# Fitting a helical minibinder to MraZ

How can a small helical protein cover a surface that combines a charged loop, exposed backbone and nonpolar side chains? Each calls for different chemistry, and all occur together at this site on the transcriptional regulator MraZ from an Armatimonadota bacterium.

Target sequence: MRQRVFIGGYFHSLDDKCRVVIPPPYRSLLGERFVITKGLHGCLWILKQDNWAVIQQRLQSESLSREILVLQRFLSGGAGECTPDNQGRILIPPVLREYARIDKDVVIIGASNRVELWAKEVWVEYNANLKDEDIEACLARVNLS

Starting binder, 92 residues: ESLVEEMRKFLETVQKAYEEFVKSGGPDEEELEMFLESVNLFFRYFLPKVIKDPSFLEAFEKMQRRVRRIVESMDELFDKYEEEDDDDDDDD

In silico complex, binder last:
């Protein structure tokens, strides 16, 4: 079984019950149960169950330090298990909506081994400042041909 | 439109990379990872521009769908090259 990656980007809205549709291309990769938690820079991470298990195992195997305890609280303290409904929707817990400043409109992107869920306004402000020269530098390092 | 032309060129580049790997018998694991990382960097390049000007949304979605199919074909090529008897690519 080969690990597949998440790619692309999609624009959706929360419904009145704070549920969001998972883009169809991501559903088979995520499976029937997966995890939503806090991500860096004010987004949410949506993680495959086995990826989440690896992260938890690595955090538990590290020497106890203040940094590790902070990471454990950050990632695990707000994490929720997701099971999509018949329409492929998941509930975004209130704690995570508050952290990510999600009201209605979201951008859902693939980031290789995870899905990221962003409030549209946060995404526009934070990632719209990424300049063409920054992307060019990244592309030069990976040499896409 | 300049952005639409960039999307077409990106799609052509992805298609050519796939065709080269077909000729060589498939990518190894490191080559596949570099290819997929590069694809994701291009999507990060396009997404803000499409958000800023939604008139490009239809072209972006078509390009995204085509690229995703090529990526899936590349994954299948990798599985075939590395594992001859334990692949799932004879599913229809």
């Amino acid at each position: 079984m080969r690990q597949r990656v998440f790619i692309g980007g999609y624009f959706h809205s929360l419904d009145d019950k704070c549920r969001v549709v998972i883009p169809p291309p991501y559903r088979s990769l995520l499976g029937e149960r997966f995890v939503i938690t806090k991500g860096l820079h004010g987004c949410l991470w949506i993680l495959k169950q086995d990826n989440w298990a690896v992260i938890q195992q690595r955090l538990q195997s590290e020497s106890l330090s203040r940094e590790i305890l902070v990471l454990q609280r950050f990632l695990s303290g707000g994490a929720g298990e997701c099971t999509p409904d018949n329409q492929g929707r998941i509930l975004i817990p209130p704690v995570l909506r508050e952290y990510a400043r999600i009201d209605k409109d979201v951008v859902i992107i693939g980031a290789s081994n995870r899905v990221e869920l962003w409030a549209k306004e946060v995404w526009v402000e934070y990632n719209a400042n990424l300049k063409d020269e920054d992307i060019e530098a990244c592309l030069a390092r990976v040499n896409l041909s | 439109e300049s952005l639409v032309e960039e999307m077409r060129k990106f799609l052509e580049t992805v298609q050519k990379a796939y065709e080269e790997f077909v000729k060589s018998g498939g990518p190894d694991e490191e080559e596949l990872e570099m290819f997929l990382e590069s694809v994701n960097l291009f999507f990060r390049y396009f997404l803000p521009k499409v958000i800023k000007d939604p008139s490009f949304l239809e072209a972006f979605e078509k390009m995204q769908r085509r690229v995703r199919r090529i990526v899936e074909s590349m994954d299948e090529l990798f599985d075939k090259y590395e594992e001859e008897d334990d692949d799932d690519d004879d599913d229809d």

The binder's second and third helices lie across the target's N-terminal loop, neighboring strands and C-terminal helices. All structures and outcomes here are computed, so treat them as plausible predictions that no experiment has checked. Each candidate adds mutations to the current lead, the best design so far, and is compared with it.

## Along the N-terminal loop and second helix

What happens with R to K at position 68, in the binder's third helix? Predicted binding is weaker. Arginine lies against target I7 and P25 and hydrogen bonds to Y10, while the lysine candidate cannot be placed reliably. Positive charge alone seems insufficient, perhaps because lysine lacks arginine's broad, flat end.

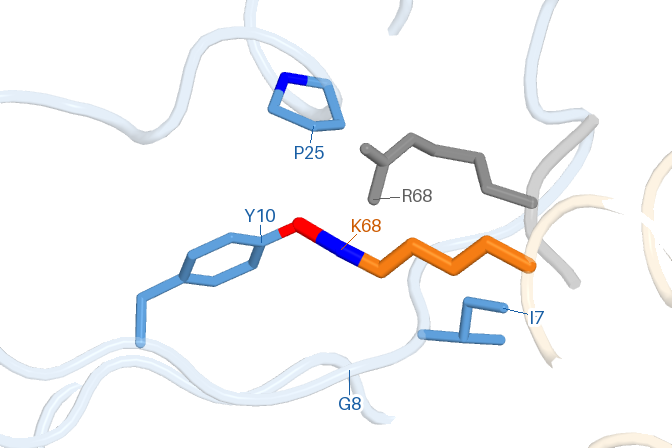
R to K at position 68, with the old side chain in gray, the new one in orange, and target I7, G8, Y10 and P25 in blue. Here and below, any dashes link polar atoms that lie close in one sampled model; the text follows the consensus of the predictions, so the two can differ.

How does F to Q at position 78, farther along that helix, fare? It is predicted to be tolerated, but is not kept. Phenylalanine rests against target R2, whereas glutamine finds no lasting partner, suggesting that this contact contributes little.

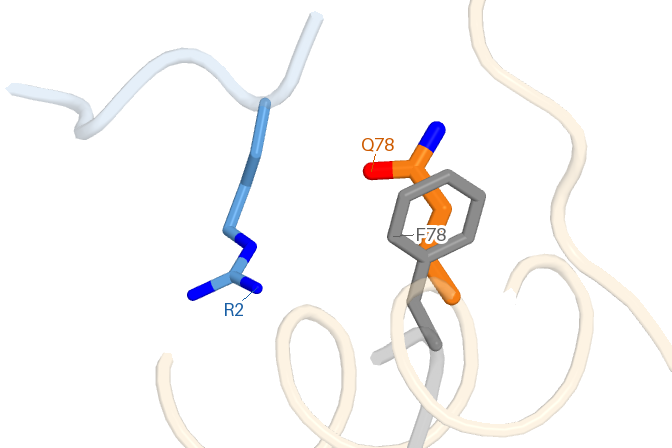
F to Q at position 78, beside target R2.

What if the second helix takes L to K at position 36, F to S at position 42 and Y to W at position 45? The combination is predicted to be damaging. The original residues touch target V5, L139 and I135, respectively, and the candidate has no dependable binding geometry. Putting polar groups opposite nonpolar ones is a plausible cause, though the bulkier tryptophan may also matter.

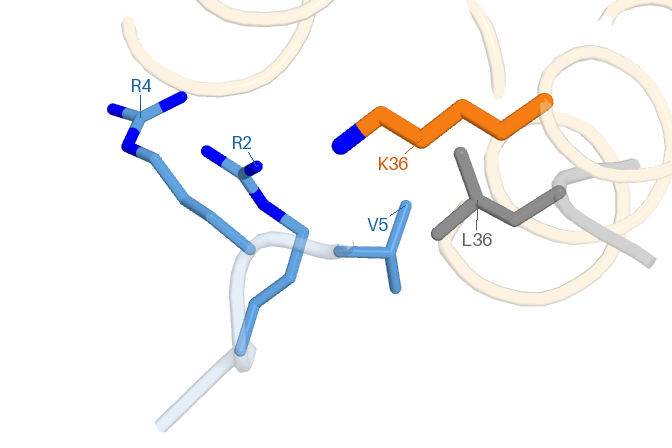
L to K at position 36, near target R2, R4 and V5.

And E to D at position 76 with F to H at position 78, both in the third helix? Predicted affinity is higher, and this becomes the current lead. Position 76 has no persistent target contact before or after, and histidine gives up phenylalanine's contact with target R2. These contacts do not explain the gain.

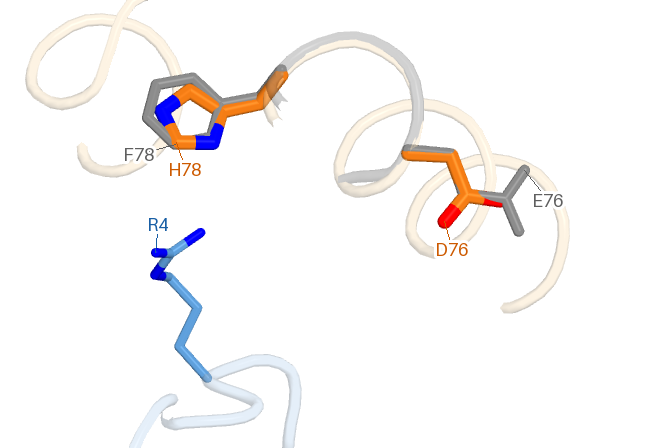
F to H at position 78 and E to D at position 76, near target R4, with the old binder overlaid on the new pose.

What does the neighboring mutation D to E at position 75 do? It lowers predicted affinity. Aspartate forms a salt bridge with target R4, while glutamate instead touches Q3 and hydrogen bonds to the R4 backbone. In this setting, the extra methylene group apparently moves the acid out of a useful charge pair.

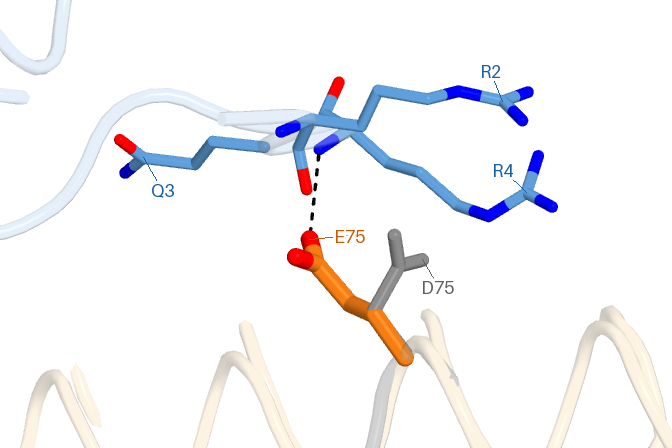
D to E at position 75, near target R2, Q3 and R4, with the old binder overlaid on the new pose.

## The middle of the interface

What follows from E to H at position 6 in the first helix, plus R to F at position 44 and Y to W at position 45 in the second? Predicted binding weakens, and the candidate's placement is uncertain. In the current lead, binder E6 has no regular partner, but R44 pairs with target E116 and leans on W123. Binder Y45 touches target L130, D132 and I135, hydrogen bonding to D132. Phenylalanine cannot form a salt bridge and tryptophan lacks the hydroxyl, so either could contribute.

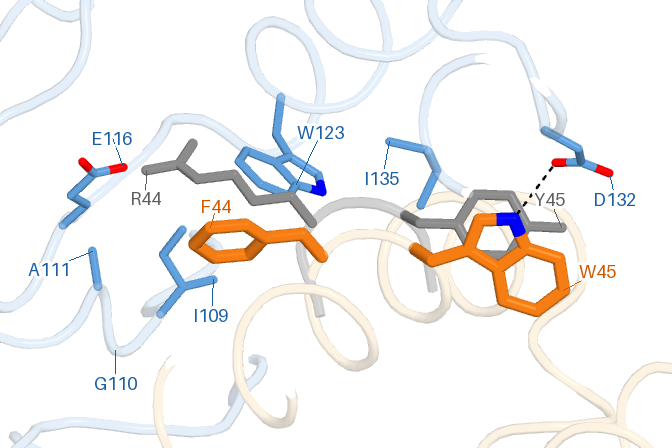
R to F at position 44 and Y to W at position 45, near target I109, E116, W123, D132 and I135.

How about P to Y at position 48 and Q to Y at position 64, in the second and third helices? Together they are predicted to be damaging. Position 48 extends its reach from target N127 to V124 and A128. Position 64 still touches target G8 and Y10, but trades a hydrogen bond with the G9 backbone for bonds to the I7 backbone and Y10. Meanwhile, binder R44 gains target I109 and binder R68 loses target P25. The new contacts may not repay those displaced.

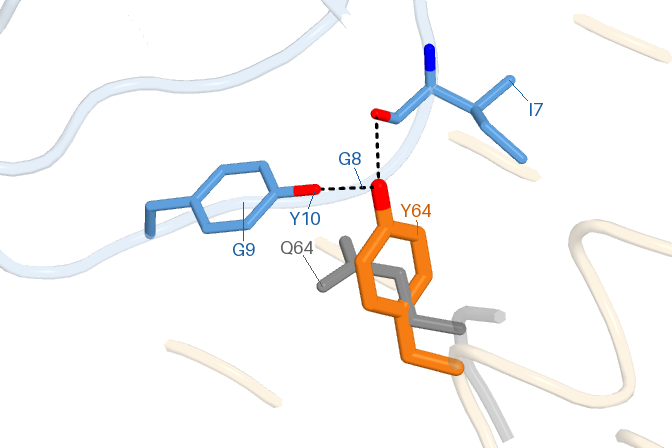
Q to Y at position 64, beside target I7, G8, G9 and Y10.

What comes of Y to R at position 45, E to L at position 61 and D to H at position 75, across the same helices? Predicted affinity is lower. Arginine loses tyrosine's contacts with target L130, D132 and I135, and histidine touches target R4 without aspartate's salt bridge. Position 61 stays disengaged, and binder S38 loses target V142. Any of these losses could matter.

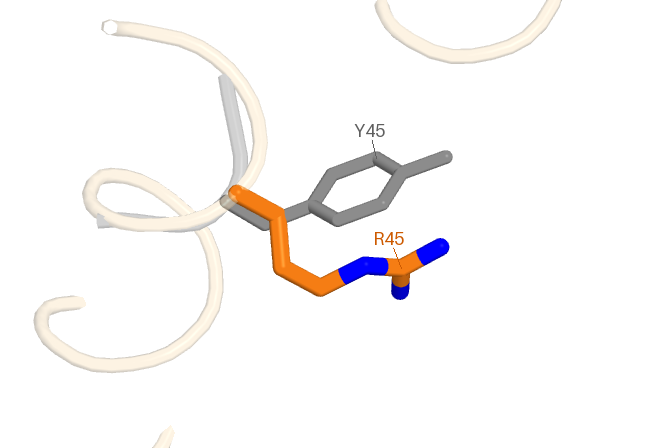
Y to R at position 45, with the old binder overlaid on the new pose and no target residue near enough to draw.

## The target's last helix and the flanking contacts

Does S to N at position 38, in the second helix, make a difference? It is predicted to be advantageous and joins the current lead. Serine touches target V142, while the longer asparagine also reaches L144. Nearby, binder N40 gains a hydrogen bond to the backbone of target G8, so the benefit may combine added reach with a small adjustment in fit.

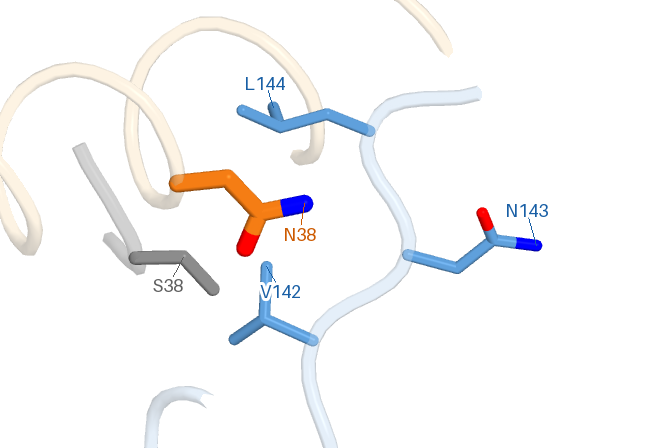
S to N at position 38, near target V142, N143 and L144.

What about a mutation in each helix: T to A at position 13, F to I at position 42 and D to E at position 75? Predicted binding is stronger, and all three are carried forward. Alanine gives up threonine's contact with target L144 and only grazes the target's last helix. Position 42 shifts from target L139 to C138 and V142.

Binder D75, which by now pairs with target R2 and touches V5, becomes a glutamate that pairs with R4 and hydrogen bonds to the V5 backbone. Binder D76 and D79 also gain salt bridges to target R4, and binder E6 reaches target I135. Since E75 alone is unfavorable in the earlier candidate, its effect may depend on its surroundings, or the other mutations may outweigh it.

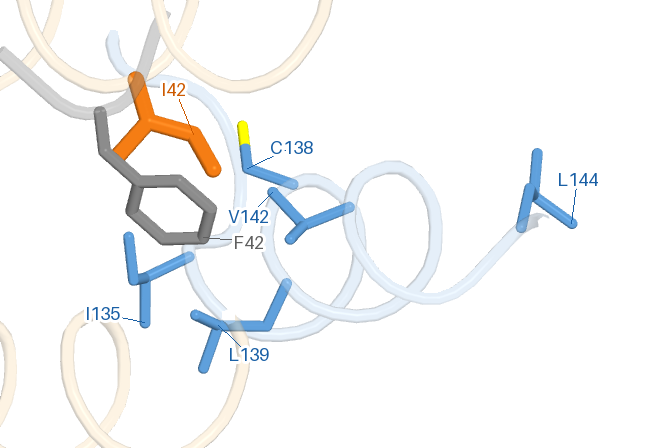
F to I at position 42, among target I135, C138, L139, V142 and L144.

What does adding a hydroxyl do, with F to Y at position 60 in the third helix? Predicted affinity drops. The ring stays against target F11 and adds a hydrogen bond to the G9 backbone. Elsewhere, new contacts form with target L130, C138 and V142, but binder E6 loses target I135 and binder I42 loses target V142. Stripping water from the hydroxyl, or shifting the helices, may cost more than the bond returns.

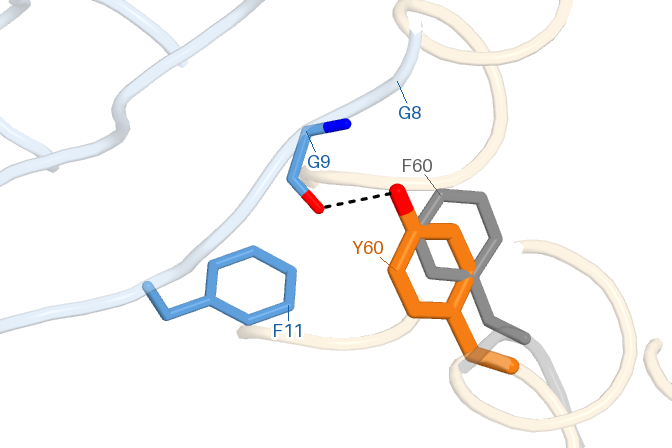
F to Y at position 60, beside target G8, G9 and F11.

How does K to Q at position 16, in the first helix, turn out? It is predicted to be damaging. Lysine has no stable partner, and glutamine merely brushes target N143. Binder L41 and I42 gain target C138 and L139, respectively, while binder E6 loses target I135. The contacts offer no clear cause.

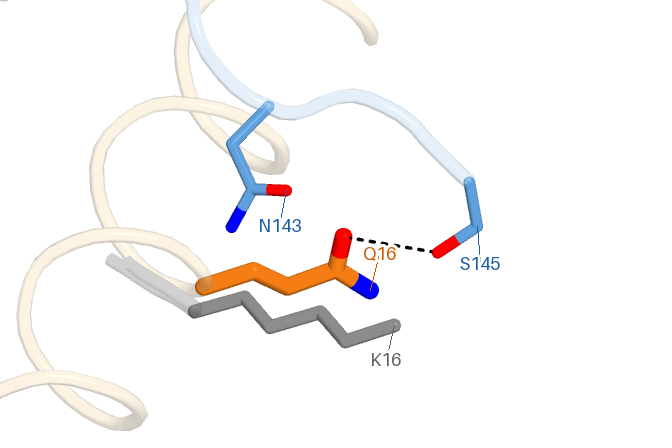
K to Q at position 16, near target N143 and S145.

## Between the strands and helices

What happens when the second helix takes N to M at position 40 and P to L at position 48? Predicted affinity rises, and both enter the current lead. Asparagine touches target I7 and hydrogen bonds to S112, whereas methionine settles against A111 and S112. Leucine keeps proline's contact with target N127 and adds W123 and L130. Broader nonpolar contact and removal of a helix-straining proline could both help, although neither mutation is tested alone. The gain comes despite binder E6 losing target I135 and binder F60 losing target F11.

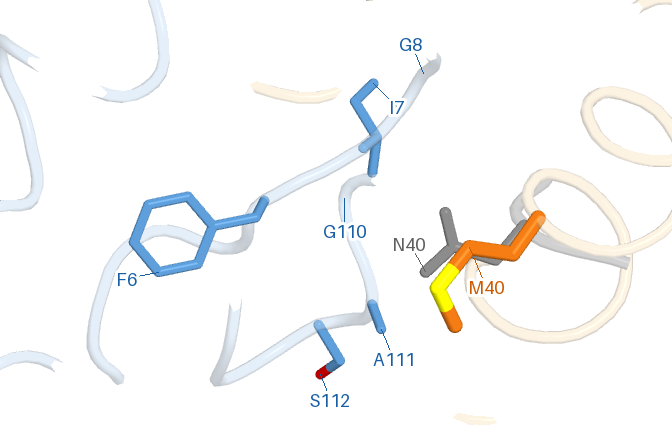
N to M at position 40, near target F6, I7, G8, A111 and S112.

What if K to Q at position 16 returns, now with F to I at position 35 in the second helix? Predicted binding is essentially unchanged, and the current lead stays. Either residue at position 16 only skims target N143, while isoleucine reaches target V142 where phenylalanine has no steady partner. That contact may be minor, or may offset a cost of glutamine.

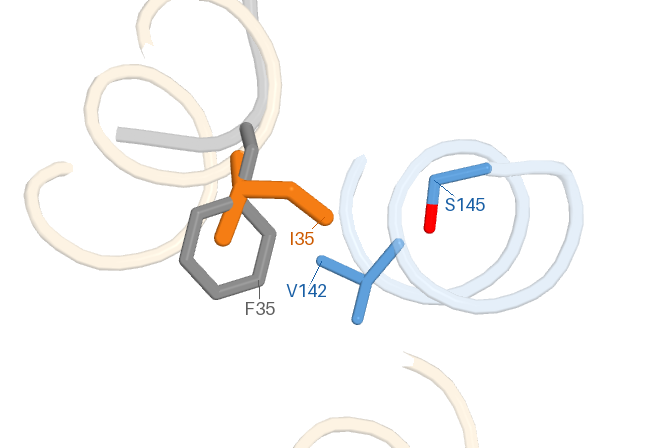
F to I at position 35, near target V142 and S145.

How do F to Y at position 10 and F to Y at position 43, in the first and second helices, fare together? The pair weakens predicted binding. Position 10 still meets target L139, position 43 still meets target I7 and G8, and binder N38 gains target C138. Neither hydroxyl finds a hydrogen bond on the target, suggesting a penalty for burying an unsatisfied polar group.

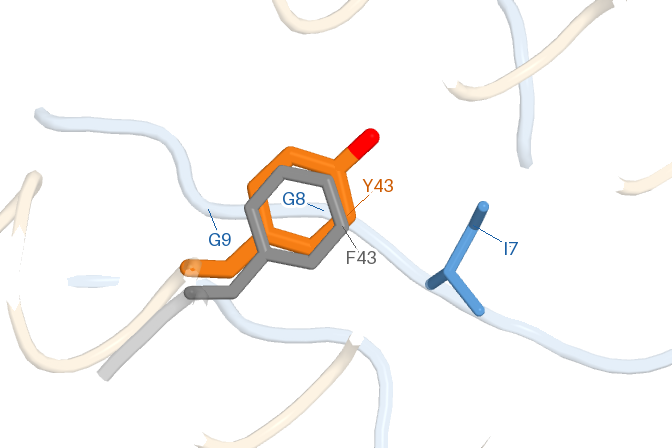
F to Y at position 43, beside target I7, G8 and G9.

What results from E to D at position 33 and L to Y at position 47 in the second helix, with D to N at position 79 in the third? Predicted affinity is far lower. Position 33 keeps its salt bridge with target R2, and position 79 keeps target M1 while adding a bond to the R2 backbone. Binder L47 sits among target G9, F11 and W123, and tyrosine also reaches Y10 and V107, bonding to the Y10 and F11 backbone. Crowding by the larger ring is a reasonable suspicion, but its effect is not isolated.

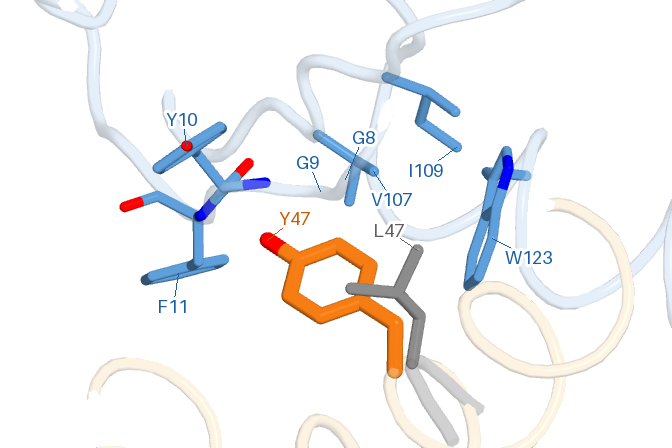
L to Y at position 47, among target G9, Y10, F11, V107 and W123.

What does a charge do in the second helix, with L to K at position 41? It is predicted to be tolerated, though it is not adopted. Lysine preserves leucine's contact with target C138 and adds E133, but approaches the positively charged target R141. Attraction and repulsion may roughly cancel.

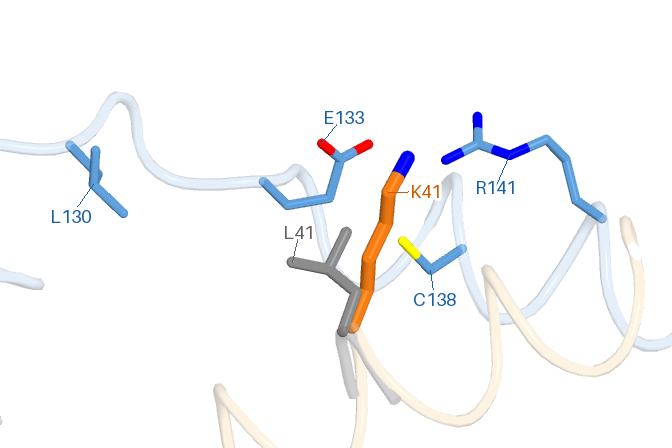
L to K at position 41, near target L130, E133, C138 and R141.

## The interface as a whole

The best design carries A13, N38, M40, I42, L48, E75, D76 and H78, and its predicted binding is far stronger than that of the starting binder.

Final sequence: ESLVEEMRKFLEAVQKAYEEFVKSGGPDEEELEMFLENVMLIFRYFLLKVIKDPSFLEAFEKMQRRVRRIVESMEDLHDKYEEEDDDDDDDD

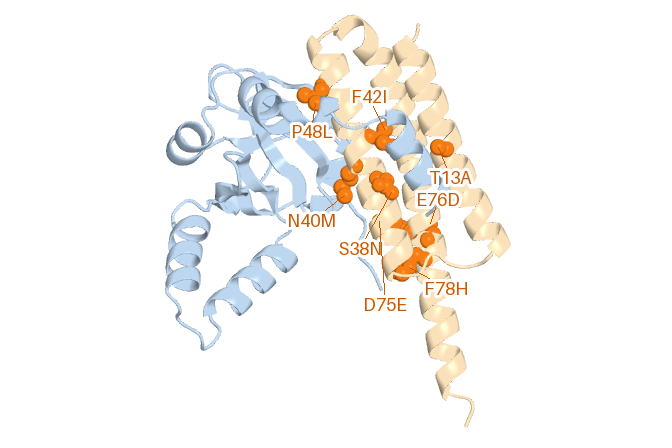
The final complex, with the target in pale blue, the binder in pale orange and side chains that differ from the start as orange spheres.

The predictions favor a largely nonpolar second helix. Binder L36 and F43 cover the target's V5 and I7, M40 meets target A111 and S112, and L47, L48 and I51 surround the surface formed by target F11 and W123. Against the target's last helix, binder F10, I42 and Y45 supply nonpolar surface, while polar N38 hydrogen bonds to target R141 in the final model.

On the third helix, the predictions favor keeping glutamine at position 64 for the target's G9 backbone and arginine at position 68 against target I7 and P25. Acids suit the target's basic N-terminus, with binder E29 and E33 pairing with target R2, and binder E75 and D76 with target R4. Binder positions 41 and 78 allow some variety.

The predictions argue against lysine at binder position 68, tyrosine at 60 and, on its own, glutamine at 16. Combined mutations also suggest avoiding tyrosine at 10, 43, 47 and 64, and replacements for R44 or Y45. Around the target's G9 and F11, the predictions favor a close nonpolar fit over larger side chains that add hydrogen bonds.